# Fitting a nanobody to a mycobacterial aminoglycoside phosphotransferase

This site on a *Mycobacterium* aminoglycoside phosphotransferase mixes oily and charged chemistry. Phenylalanine, leucine and alanine lie among glutamates and an arginine, so a binder must cover nonpolar surface without stranding charges away from water.

Target sequence, possibly a single domain: MGVLERADDLAVRVFWFLGDHWLGHRSPTDEEVGELRAAAFQFSEEEAHGYDPLVARACDMATAVLELLSPLRTPDSVAKLKDASDAYQQARLR

Starting nanobody: QVQLVESGGGLVQAGGSLRLSCAASGYTRGIYEMGWFRQAPGKEREGVAAMLIGFGKPLYADSVKGRFTISRDKGKNTVYLQMDSLKPEDTATYYCAAAQPSPDNRFVRHWGQGTQVTVSS

Every structure and outcome here is computed by a prediction model, and none comes from an assay. Numbering runs sequentially along each chain, without an antibody scheme. All substitutions are in the nanobody, and each design is built from and compared with the best design so far.

## Leu52 to His

Leu52, in CDR2, rests against target Leu66 and Glu67. What happens with histidine there? The modelled interaction gets much weaker, with no reliable binding pose. A polar ring may fit poorly where leucine meets leucine.

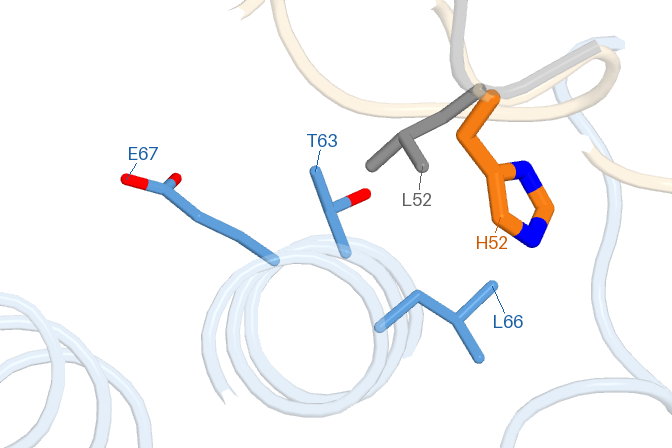
Leu52 to His, overlaid on the earlier pose near target Thr63, Leu66 and Glu67, with the old side chain gray, the new one orange and target residues blue. In every panel, a dashed line is a polar contact in that particular model; a bond that most other predictions lack is treated as absent in the text.

## Glu33 to Thr

Glu33, in CDR1, hydrogen-bonds to target Ser70. How does threonine compare? This design is expected to be a far weaker binder, and the model cannot place it confidently. Threonine probably lacks the reach to replace the carboxylate.

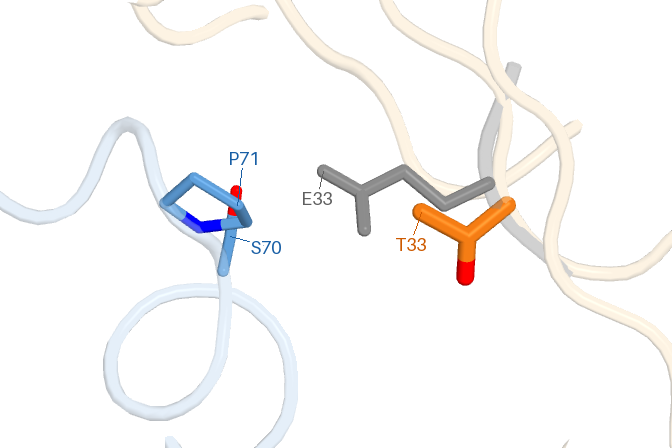
Glu33 to Thr, overlaid on the earlier pose near target Ser70 and Pro71.

## Asn105 to Leu and Phe107 to Leu

In CDR3, Asn105 touches target Gly34, and Phe107 lies against target Arg37. What do two leucines do? The modelled interaction gets stronger, making this the best design so far. Leu105 contacts Gly34 and Glu35 and hydrogen-bonds through its backbone to Arg37, while Leu107 keeps the Arg37 contact. Broader packing along this helix may help, but neither substitution can be credited alone.

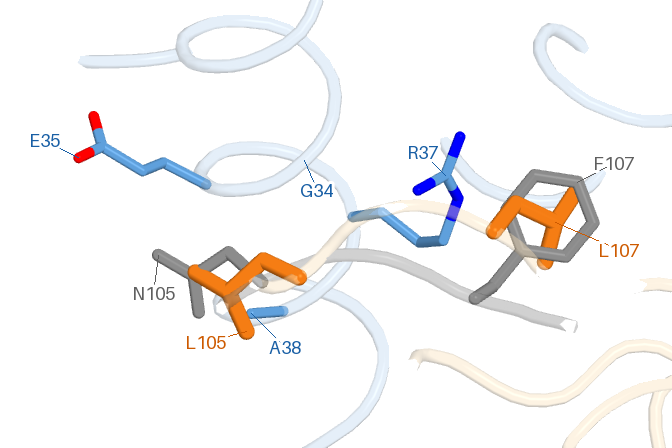
Asn105 to Leu and Phe107 to Leu, with target Gly34, Glu35, Arg37 and Ala38.

## Gly30 to His and Phe55 to Tyr

Gly30, in CDR1, grazes target Phe41. Phe55, in CDR2, occupies a pocket of target Phe43, Ser44, Cys59, Ala62 and Leu66. What follows when both grow? A much weaker binder is expected, and no dependable pose emerges. Tyrosine's hydroxyl may crowd the largely nonpolar pocket, though histidine could also be responsible.

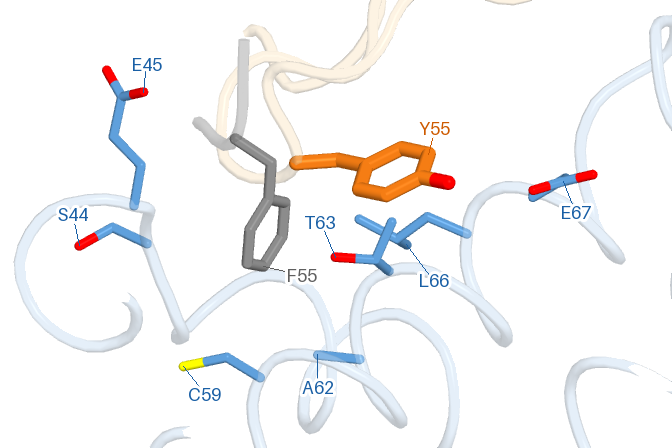
Phe55 to Tyr, overlaid on the earlier pose near target Cys59, Ala62 and Leu66.

## Glu33 to Asp and Arg106 to Ile

Glu33 bonds to target Ser70, whereas Arg106, in CDR3, has no consistent target contact. How do aspartate and isoleucine fare? The modelled interaction weakens sharply and the pose becomes uncertain. Aspartate keeps the charge but is one carbon shorter, so reach may matter; isoleucine could also disturb CDR3.

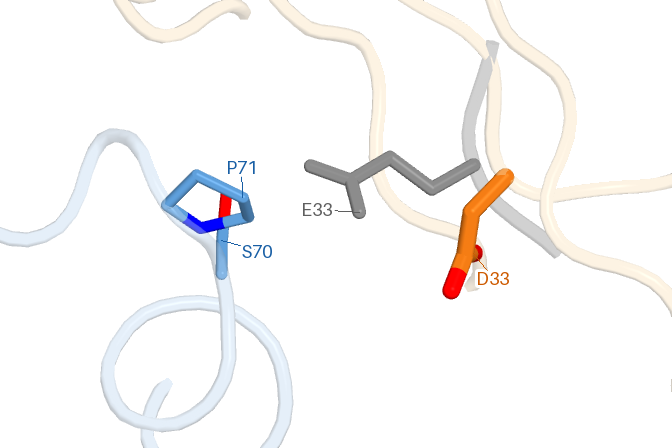
Glu33 to Asp, overlaid on the earlier pose near target Ser70 and Pro71.

## Phe55 to Leu and Leu105 to Thr

Phe55 fills its pocket, while Leu105 contacts target Gly34, Glu35 and Arg37. What is the effect of smaller side chains at both? The design is expected to bind far more weakly. Leu55 touches target Phe43, Ser44, Ala62 and Thr63 but misses Cys59 and Leu66, and Thr105 only brushes its helix. Lost packing at either position could explain it.

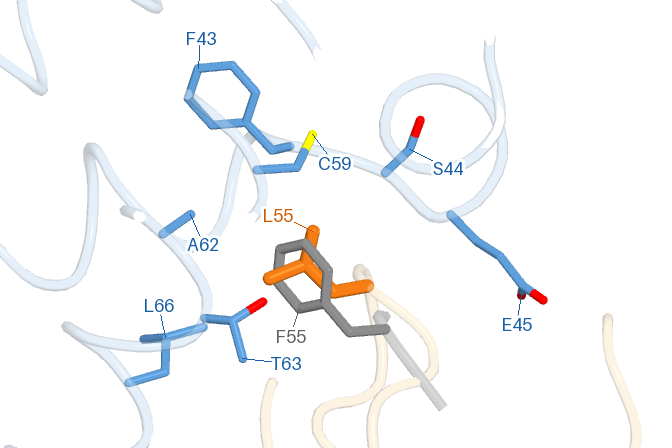
Phe55 to Leu, with target Phe43, Cys59, Ala62 and Leu66.

## Tyr32 to Val

Tyr32, in CDR1, hydrogen-bonds to target Arg37 and leans on Arg37, Phe41 and Leu66. How does valine perform? The modelled interaction gets weaker. Val32 reaches only Phe41, and a new backbone hydrogen bond from nanobody Gly56 to target Glu45 apparently cannot compensate. Tyrosine likely suits this mixed surface by offering both a broad ring and a polar tip.

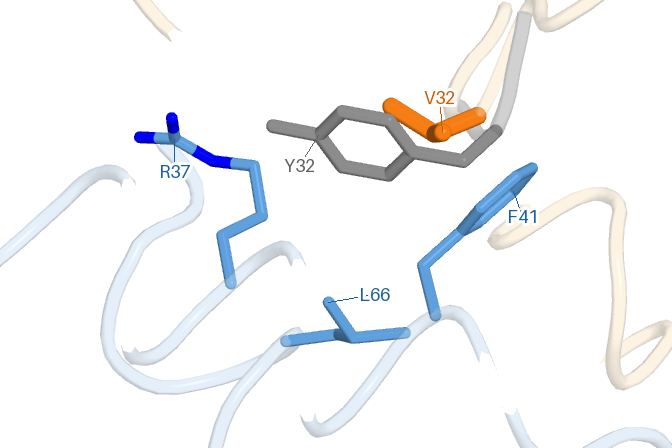
Tyr32 to Val, with target Arg37, Phe41 and Leu66.

## Gly30 to Asn

Gly30 makes only glancing contact with target Phe41. What does asparagine change? This design is expected to be a stronger binder and becomes the best design so far. Asn30 packs against Phe41, suggesting that a compact amide can add contact while remaining comfortable near water.

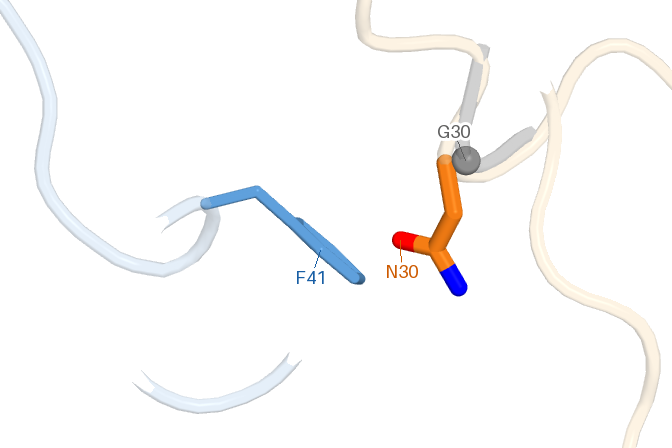
Gly30 to Asn, with target Phe41.

## Ala99 to Arg

Ala99, in CDR3, has no regular partner on the target. What does a long, positive side chain bring? The modelled interaction becomes much weaker. Arg99 hydrogen-bonds to the backbone of target Leu69 and touches Pro71, but sits near the positive Arg37. Nanobody Leu105 and Arg109 lose their contacts with target Ala38 and Pro71, respectively. Repulsion and crowding probably outweigh the additions.

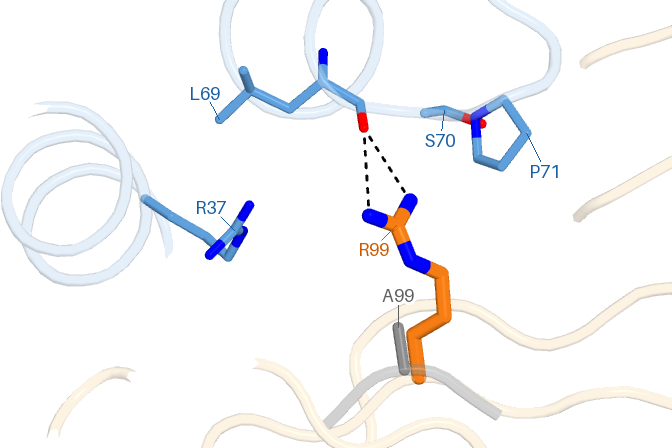
Ala99 to Arg, with target Arg37, Leu69 and Pro71.

## Leu59 to Ile

Leu59, in CDR2, lies against target Glu67 and Leu72. Does moving its branch point matter? A far weaker binder is expected. Ile59 keeps both partners, and nanobody Leu52 even gains target Thr63, so the contacts do not explain the result.

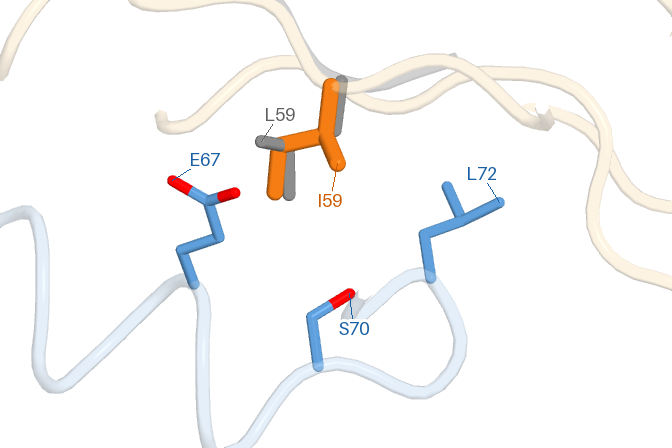
Leu59 to Ile, with target Glu67, Ser70 and Leu72.

## Phe55 to Val

Here Phe55 touches target Phe43, Ser44, Cys59, Ala62, Thr63 and Leu66. How does valine sit in that pocket? The modelled interaction weakens. Val55 retains only Phe43. Nanobody Asn30 and Pro101 also lose target Phe41, and Leu105 loses target Ala38, suggesting that the ring helps seat the other loops.

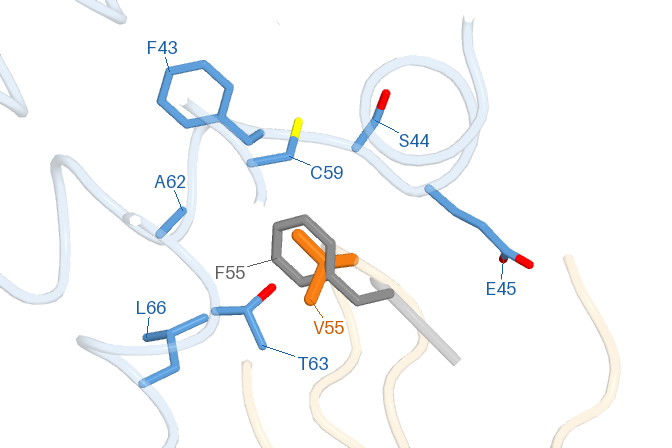
Phe55 to Val, with target Phe43, Cys59, Ala62 and Leu66.

## Pro101 to Ile

Pro101, in CDR3, rests on target Phe41. What comes of isoleucine here? The modelled interaction gets stronger, and this is now the best design so far. Ile101 packs against both Phe41 and Arg37, although nanobody Leu105 gives up its backbone hydrogen bond to Arg37. The added nonpolar contact, plausibly along arginine's carbon chain, seems worth more than that bond.

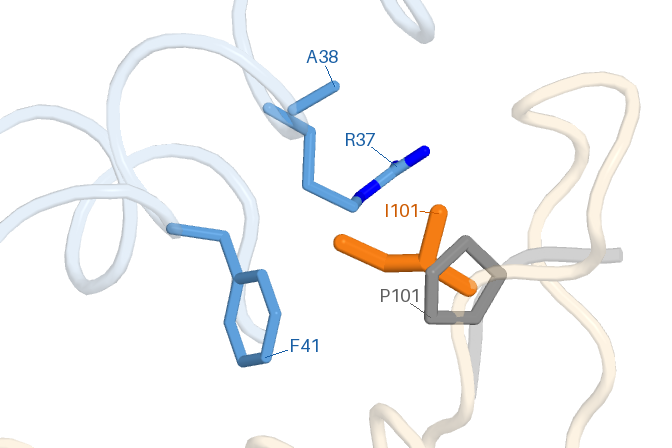
Pro101 to Ile, with target Arg37, Ala38 and Phe41.

## Glu33 to Gly and Gly54 to Leu

Glu33 bonds to target Ser70, and Gly54, in CDR2, makes a backbone-to-backbone hydrogen bond with target Glu45. What if one loses a side chain and the other gains one? The design is expected to be much weaker as a binder, with no trustworthy pose. Gly33 cannot supply the carboxylate, and Leu54 may obstruct the close backbone approach; either could suffice.

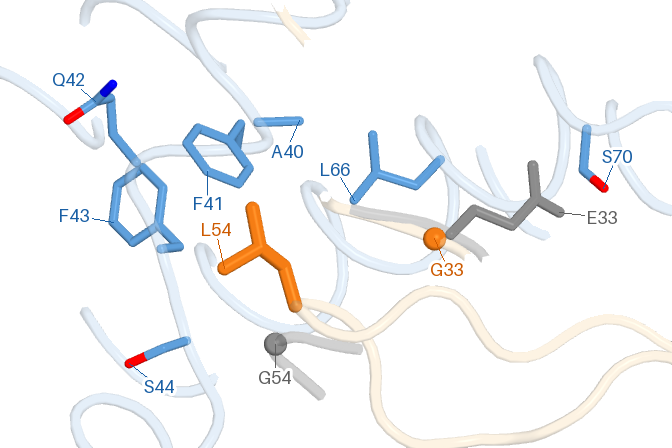
Gly54 to Leu and Glu33 to Gly, overlaid on the earlier pose near target Phe41, Phe43, Ser44 and Ser70.

## Ile101 to Glu

Ile101 spans target Arg37 and Phe41. How does a negative charge do beside that arginine? The modelled interaction gets weaker. Glu101 forms a salt bridge with Arg37 but leaves Phe41. Nanobody Leu105 regains its backbone bond yet loses target Ala38, while Tyr32 loses its hydrogen bond to Arg37 and Leu107 its packing there. The salt bridge appears to cost more than it supplies.

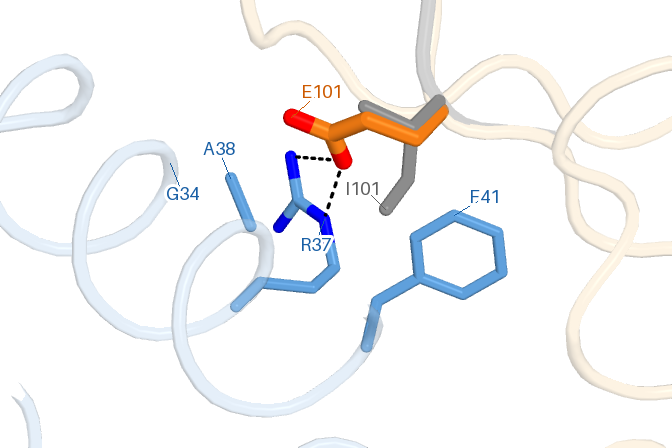
Ile101 to Glu, with target Arg37, Ala38 and Phe41.

## Phe55 to Lys and Leu107 to Gln

Phe55 sits in its pocket, and Leu107 lies on target Arg37. What do polar replacements yield? The result is expected to be a weaker binder. Lys55 hydrogen-bonds to the backbones of target Ala40 and Phe43 and touches Ala62, Thr63 and Leu66, while Gln107 still meets Arg37. Burying a charge in place of a ring may be costly, though glutamine's share is unknown.

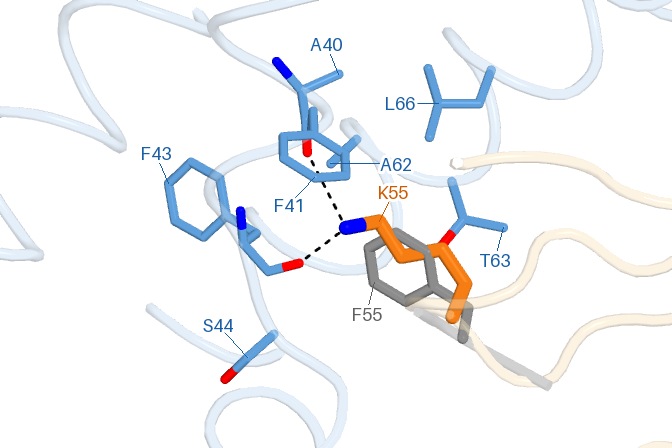
Phe55 to Lys, with target Ala40, Phe43, Ala62 and Leu66.

## Ile101 to Ala

Ile101 covers target Arg37 and Phe41. What happens when it is trimmed to a methyl group? The modelled interaction weakens. Ala101 keeps only Phe41. Nanobody Leu105 recovers its backbone bond to Arg37 but loses target Ala38, and Leu107 loses Arg37. Together with proline and glutamate, this suggests that position 101 benefits from nonpolar bulk.

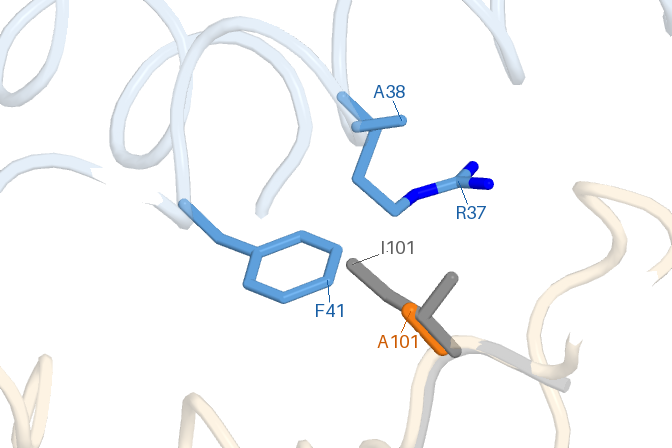
Ile101 to Ala, with target Arg37, Ala38 and Phe41.

## Gly54 to Val and Leu59 to Arg

Gly54 pairs with the backbone of target Glu45, and Leu59 contacts target Glu67 and Leu72. How do valine and arginine fit? A much weaker binder is expected, and the model finds no convincing pose. Valine may hinder the backbone pairing, or arginine may disturb a position sensitive even to isoleucine.

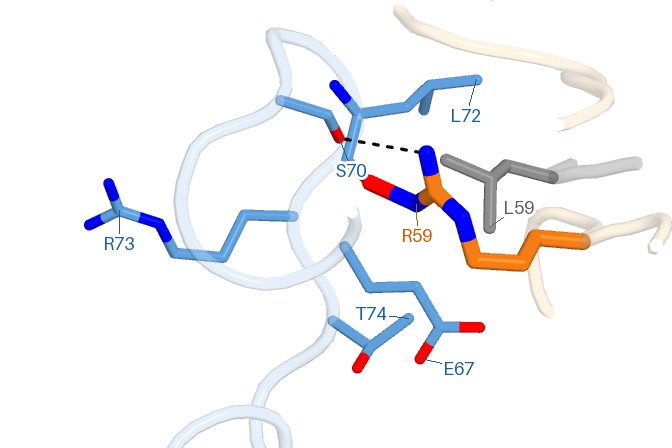
Leu59 to Arg, overlaid on the earlier pose near target Glu67, Leu72 and Arg73.

## Phe55 to Pro and Leu105 to Tyr

Phe55 occupies its pocket, while Leu105 now packs on target Glu35 and Ala38. What do proline and tyrosine produce? The modelled interaction gets weaker. Tyr105 adds target Gly34, but Pro55 touches only target Thr63. Nanobody Gly54 and Arg72 lose their hydrogen bond and salt bridge to target Glu45, and Lys57 loses Thr63. Proline probably underfills the pocket and reshapes CDR2, though tyrosine's effect cannot be separated.

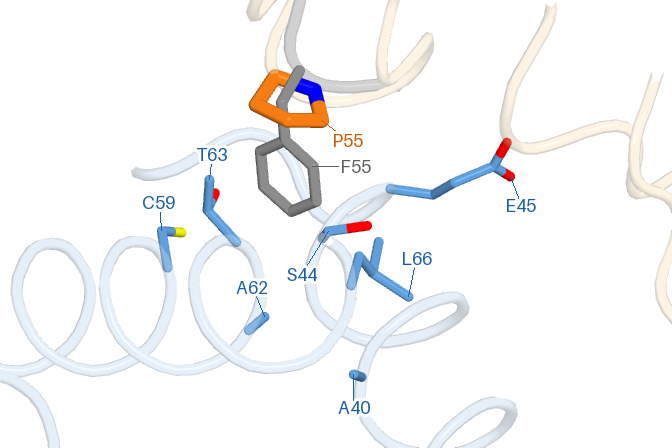
Phe55 to Pro, with target Glu45, Cys59, Thr63 and Leu66.

## What this target wants from a binder

The best design overall carries Gly30 to Asn, Pro101 to Ile, Asn105 to Leu and Phe107 to Leu. It has a confidently modelled interface and is expected to be a much stronger binder than the starting nanobody.

Final sequence: QVQLVESGGGLVQAGGSLRLSCAASGYTRNIYEMGWFRQAPGKEREGVAAMLIGFGKPLYADSVKGRFTISRDKGKNTVYLQMDSLKPEDTATYYCAAAQISPDLRLVRHWGQGTQVTVSS

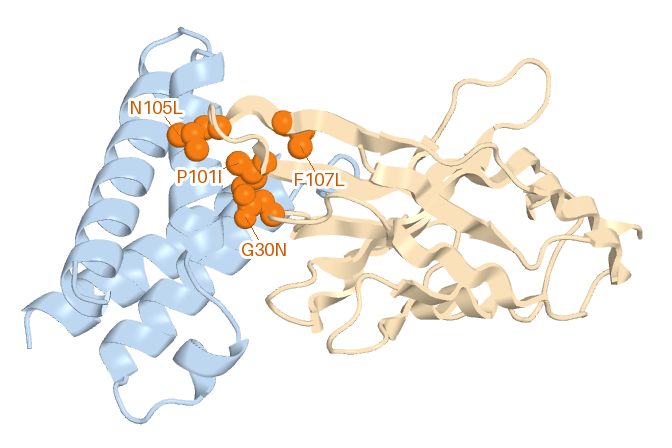
The final complex, with the target pale blue, the nanobody pale orange and side chains that differ from the start as orange spheres.

The predictions favor phenylalanine at nanobody position 55, filling the pocket between target Phe43 and Leu66, with leucines at 52 and 59 nearby. Around target Arg37 and Phe41, they favor tyrosine at 32, compact asparagine at 30 and nonpolar isoleucine at 101, with leucines at 105 and 107 supported as a pair.

Polar contacts complete the modelled interface: nanobody Glu33 reaches target Ser70, and Gly54 meets the backbone of target Glu45. The salt bridges from nanobody Lys57 to target Glu67 and from nanobody Arg72 to target Glu45 are present, but neither residue is varied.

The predictions argue against shortening Glu33, shrinking Tyr32, Phe55 or Ile101, and placing arginine at 99 beside target Arg37. Enlarging Gly54 also looks unfavorable, though it is tried only alongside other substitutions. Here, a new hydrogen bond or salt bridge is generally not predicted to repay the loss of well-fitted packing.